Side-chain edits in a minibinder against the S4 domain of tyrosine--tRNA ligase

The binder covers an exposed β-strand edge, the hydrophobic face beside it and the surrounding polar loops on the S4 RNA-binding domain of *Flavobacterium johnsoniae* tyrosine--tRNA ligase. The N-terminal segment of this 94-residue minibinder pairs with the strand, its first helix lies on the hydrophobic face, and its third helix meets the loops. All structures and binding outcomes here are computed, with each verdict resting on a predicted interface rather than a measurement.

Target sequence: LDIVTVLNEKTGFFKSNGEARRALTANSISVNREKIKEDFVLTANDLINNQFVLLQSGKKNYFVIRVV

Starting binder sequence: SLNLEPKMGQQKFKSNEELLEFFIKTADLFAAATKDDPEIMRMKNEVKRDASKVIKKIRNGEGTEEEIEALVDAVDAKQKALVKALVPINKANQ

Each mutant is made from, and compared with, the best design so far, called the working design.

1. E5L+K7G changes the binder's strand residue Glu5, which pairs with target Arg66 and rests on Val68, and its loop residue Lys7, which pairs with and leans on target Val64. In silico, affinity improves slightly, and both edits are kept. Leu5 makes the same contacts, while Gly7 retains only the backbone bond. Leucine may better suit the nonpolar Val68, but neither edit is tested alone.

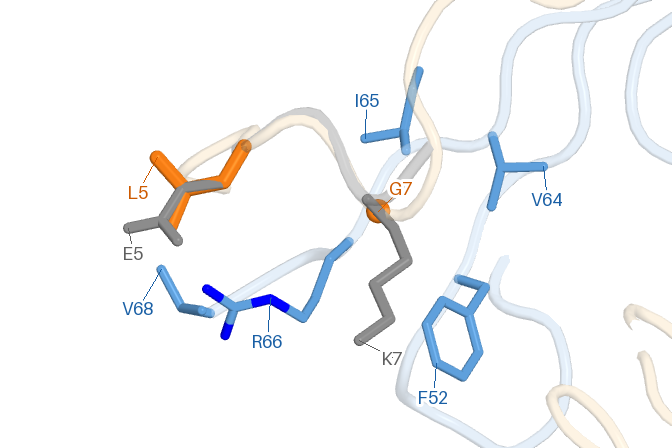
E5L+K7G beside target Val64, Arg66 and Val68, with old side chains gray, new ones orange and target residues blue. Here and below, any dashes link polar atoms that lie close in one sampled model; the text follows the consensus of the predictions, so the two can differ.

2. Q11Y replaces a loop glutamine that lies against target Tyr62 and bonds to its backbone. The mutant is predicted to underperform the working design. Tyr11 keeps these contacts and reaches target Val64, but binder Asn3 separates from target Val68, so looser strand pairing may outweigh the added packing.

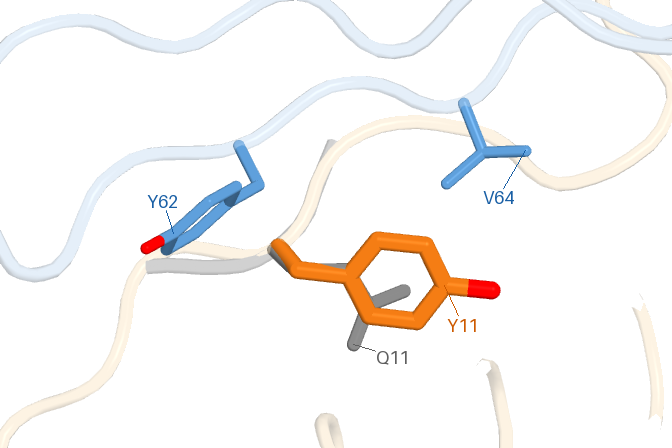
Q11Y with target Tyr62 and Val64.

3. G7Y adds a ring where the binder makes only a backbone hydrogen bond to target Val64. It likely ties on predicted binding, and glycine stays. Tyr7 contacts target Phe52, Val64 and Arg66, a gain possibly offset by the loss of binder Gly9's backbone bond to Val64.

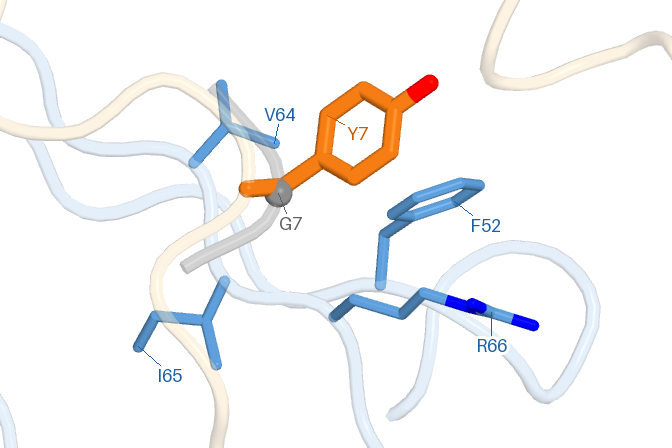
G7Y with target Phe52, Val64 and Arg66.

4. N3L+L86S alters strand residue Asn3, paired with target Val68, and third-helix Leu86, which touches target Ile48 and bonds to the Asn49 backbone. The computed result is a loss in binding. Leu3 preserves the pairing, but Ser86 keeps only the Ile48 contact, and binder Leu2 leaves target Leu42, Thr43 and Ala44. Either edit could be responsible.

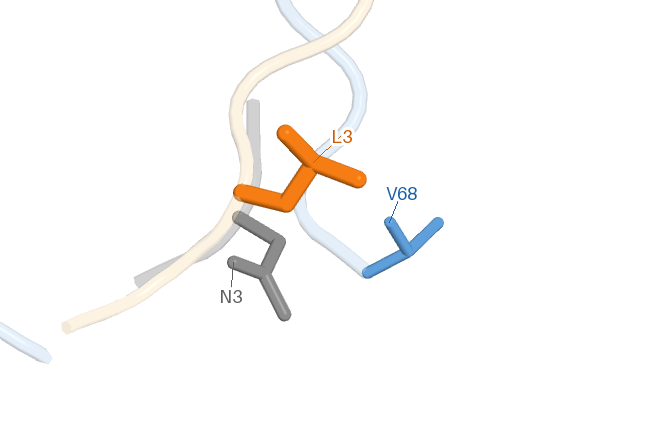
N3L with target Val68.

5. S15Y+L19Q changes loop residue Ser15, which grazes target Lys60, and first-helix Leu19, which rests on target Lys60 and Tyr62. Modelled affinity declines. Tyr15 stays peripheral, while Gln19 hydrogen-bonds to target Tyr62 and the Lys59 backbone. These bonds may not repay the lost nonpolar packing on Tyr62, although the two edits are not separated.

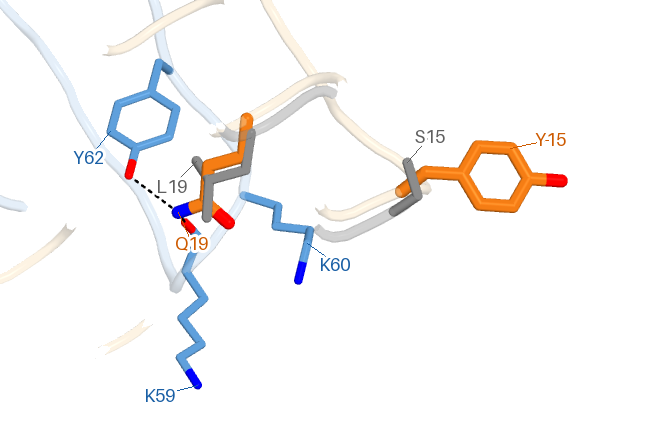
S15Y+L19Q with target Lys59, Lys60 and Tyr62.

6. G7Q gives a flexible polar side chain to the loop glycine paired with target Val64. The mutant is predicted to outperform the working design and replaces it. Gln7 covers target Phe52, Val64 and Arg66, as tyrosine does, and also hydrogen-bonds to Arg66. That additional bond plausibly distinguishes the amide from the ring.

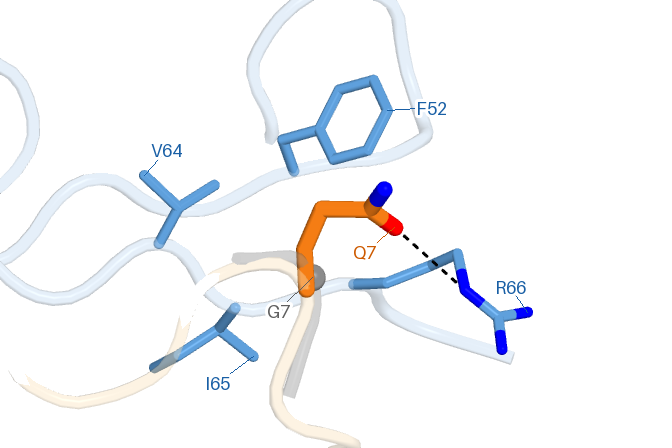
G7Q with target Phe52, Val64 and Arg66.

7. T34S+V72A trims loop residue Thr34, hydrogen-bonded to target Asn49, and third-helix Val72, which has no lasting target contact. The prediction is a likely tie, and neither edit is kept. Ser34 preserves the bond, suggesting that the hydroxyl is the useful part of threonine here.

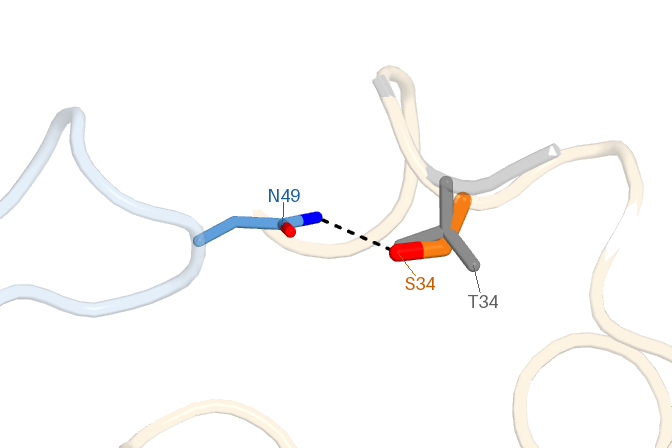
T34S with target Asn49.

8. L4F+G9V enlarges strand residue Leu4, seated among target Leu1, Val6, Lys10, Leu42, Ile65 and Val67, and loop residue Gly9, which skims target Tyr62 through Val64. The result is a large loss in computed binding. Phe4 no longer reaches Val6 or Lys10, binder Leu2 and Asn3 lose packing, and Val9 adds little. The ring may fit the pocket poorly, or the loop may need glycine's flexibility.

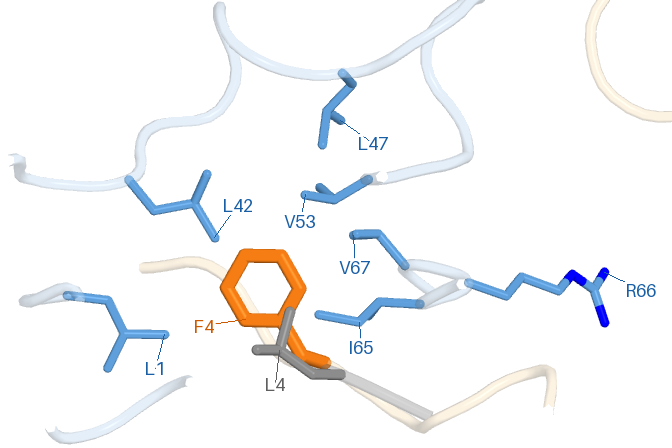
L4F with target Leu1, Leu42, Ile65 and Val67.

9. T26I replaces a first-helix threonine that only brushes target Val64. In silico, affinity is on par with the working design, which stands. Ile26 makes only marginal contact with target Leu54 and Val64, probably too little for its hydrophobicity to matter.

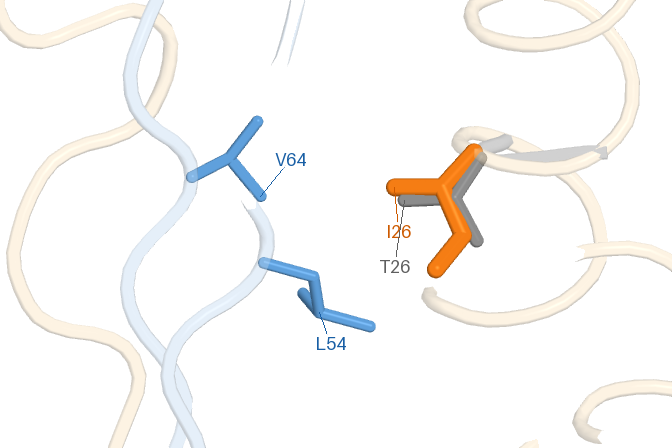
T26I with target Leu54 and Val64.

10. Q79Y replaces a third-helix glutamine hydrogen-bonded to target Arg33. The modelled binder performs like the working design and is not adopted. Tyr79 gives up that bond and settles against target Leu54, apparently an even exchange of polar for nonpolar contact.

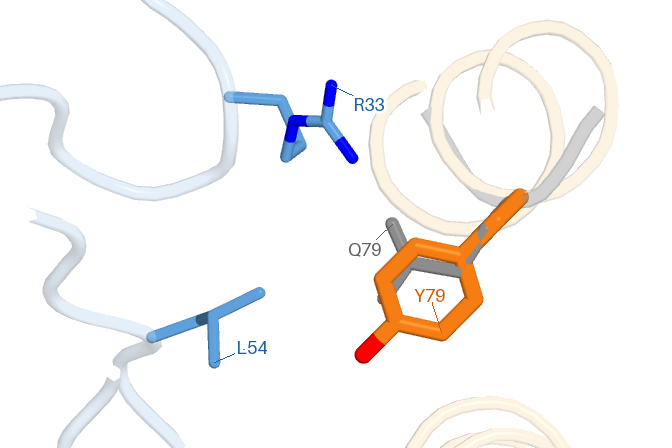
Q79Y with target Arg33 and Leu54.

11. K84Q neutralizes a third-helix lysine that forms a salt bridge with target Glu34. Against the working design, it likely loses on predicted binding. Gln84 scarcely reaches target Asn32, Arg33 or Glu34, suggesting that this site rewards a long, positively charged side chain.

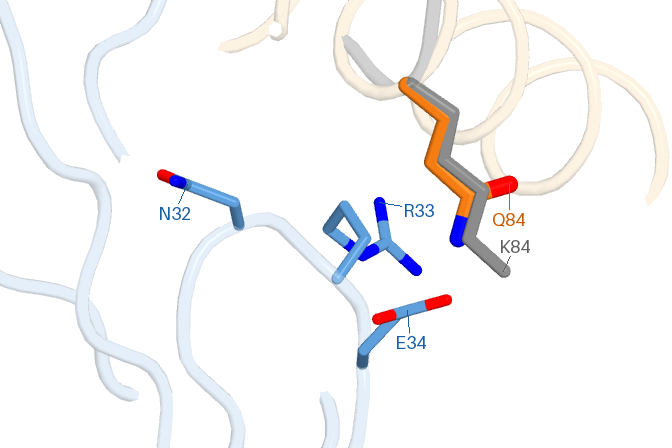
K84Q with target Asn32, Arg33 and Glu34.

12. G9W+F23T changes loop residue Gly9, lightly touching target Tyr62 through Val64, and first-helix Phe23, at the fringe of target Arg33 and Tyr62. Computed binding shows a large loss. Trp9 pairs with and lies against target Val64, but Thr23 makes no stable contact, and binder Leu2, Asn3 and Leu4 each lose some packing. Bulk at position 9 may displace the strand, or removing Phe23 may weaken the binder's own core.

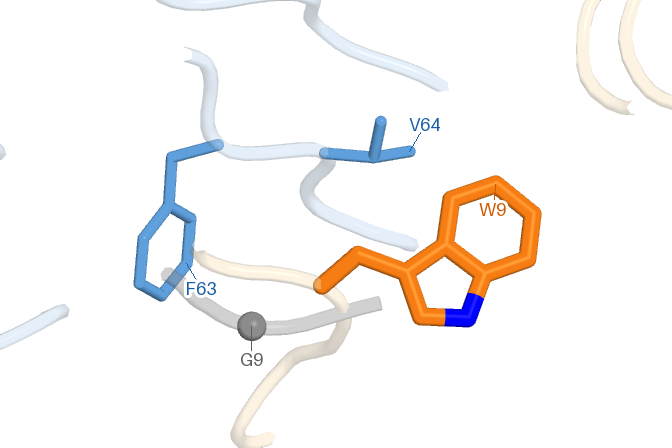
G9W with target Phe63 and Val64.

13. P88I replaces a third-helix proline resting on target Asn45. Predicted affinity improves, and the edit is carried forward. Ile88 has no persistent target contact, but binder Asn90 now lies against target Leu47 and bonds to the Ala44 and Leu47 backbones. Removing proline may regularize the helix and so position Asn90, outweighing hydrogen bonds that binder Gln7 and Leu86 lose in this model.

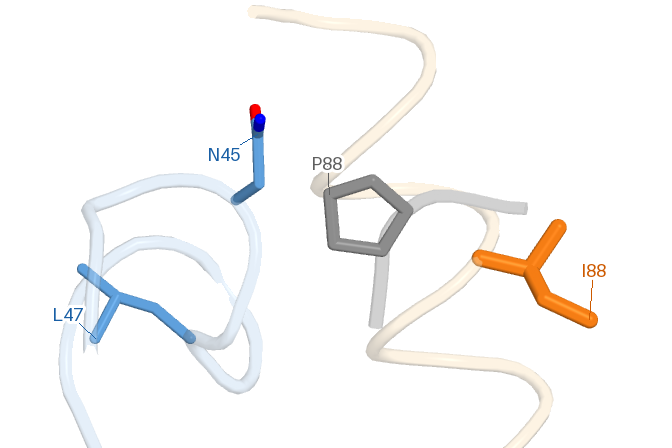
P88I with target Asn45 and Leu47.

14. A33G+T34S shrinks two loop residues that now only graze target Asn49, with Ala33 also near target Gln51. The mutant is predicted to outperform the working design slightly, and both edits are kept. Ser34 restores the hydrogen bond to Asn49, while Gly33 stays marginal. A more pliable loop may help, although glycine's contribution is not isolated and T34S earlier belongs to a tied mutant.

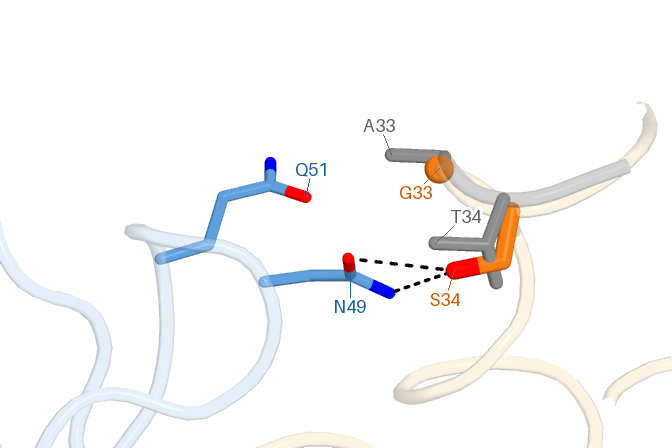
A33G+T34S with target Asn49 and Gln51.

15. Q94W enlarges the binder's C-terminal residue, which lies on target Ala44 and Asn45. It likely loses on modelled binding. Trp94 touches the same residues, while binder Asn90 loses its bond to the Ala44 backbone. The indole may disturb that arrangement, despite a new salt bridge between binder Lys91 and target Asp46.

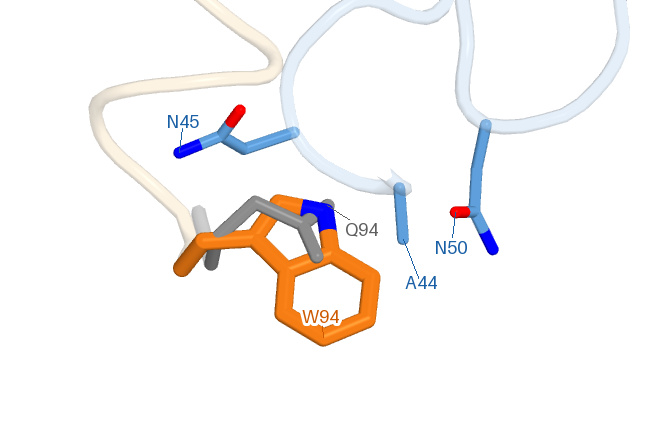
Q94W with target Ala44, Asn45 and Asn50.

16. Q7Y replaces the loop glutamine that covers target Phe52, Val64 and Arg66 and, in the working design, again hydrogen-bonds to Arg66. The computed result is a loss in binding. Tyr7 retains the packing and backbone pairing but lacks that bond, supporting the inference that the amide matters. Binder Phe30 and Ser34 also lose their bonds to target Asn49.

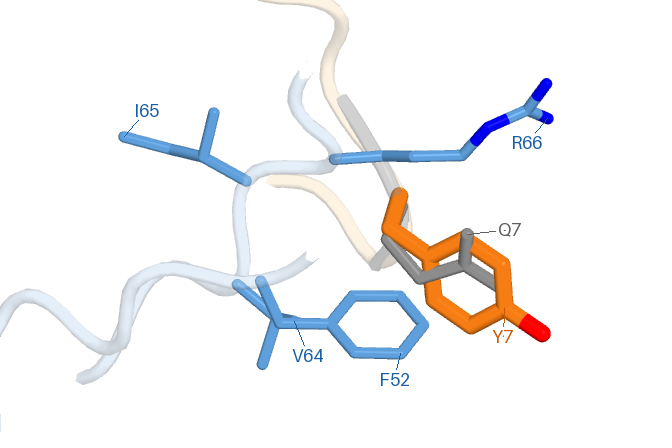
Q7Y with target Phe52, Val64 and Arg66.

17. K12I replaces a loop lysine lying against target Asn61. In silico, affinity is about unchanged, and lysine stays. Ile12 only brushes target Lys60 and Asn61, so the original side-chain contact probably contributes little.

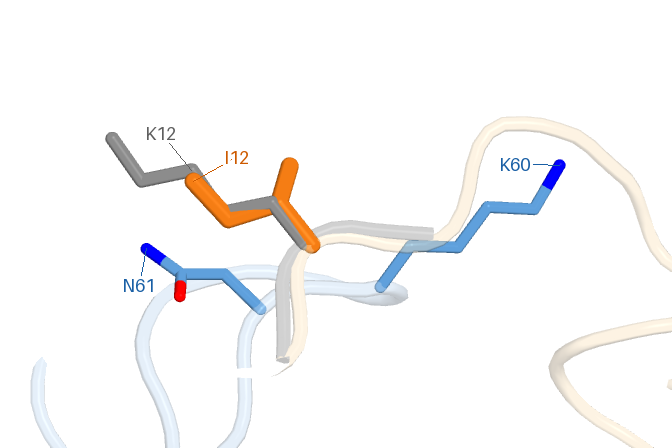
K12I with target Lys60 and Asn61.

The best design overall is mutant 14, which carries E5L+K7Q+A33G+T34S+P88I relative to the start. It is predicted to bind far better than the starting design, and its interface is modelled with confidence.

Final binder sequence: SLNLLPQMGQQKFKSNEELLEFFIKTADLFAAGSKDDPEIMRMKNEVKRDASKVIKKIRNGEGTEEEIEALVDAVDAKQKALVKALVIINKANQ

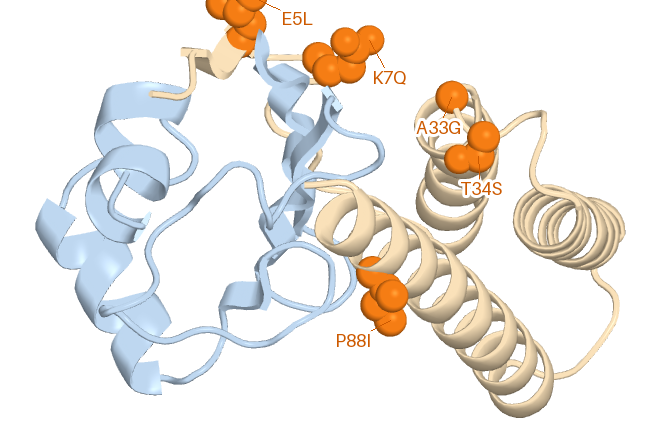
The final complex, with the target pale blue, the binder pale orange and side chains that differ from the start as orange spheres.

The predictions favor a binder that pairs its backbone along the target edge from Lys60 to Val68. Within that binder segment, they favor leucine at position 4 for the largely aliphatic pocket and glutamine at position 7, which combines packing with a hydrogen bond to target Arg66. Binder Leu19, Phe22, Leu29 and Phe30 supply nonpolar cover for the face formed by target Phe52, Leu54, Tyr62 and Val64. Around it, the preferred binder has a small hydroxyl residue at 34 for target Asn49, a positive charge at 84 for target Glu34, and isoleucine rather than proline at 88, with Asn90 reaching the target backbone.

The models disfavor neutralizing binder Lys84, placing tyrosine at 11 or tryptophan at 94, and exchanging Gln7 for tyrosine. On the weaker evidence of paired edits, they also caution against enlarging Leu4 or Gly9 and making Leu19, Phe23 or Leu86 polar. Binder positions 12, 26 and 79 tolerate the edits tried, but added aromatic contact yields no predicted gain at any position examined.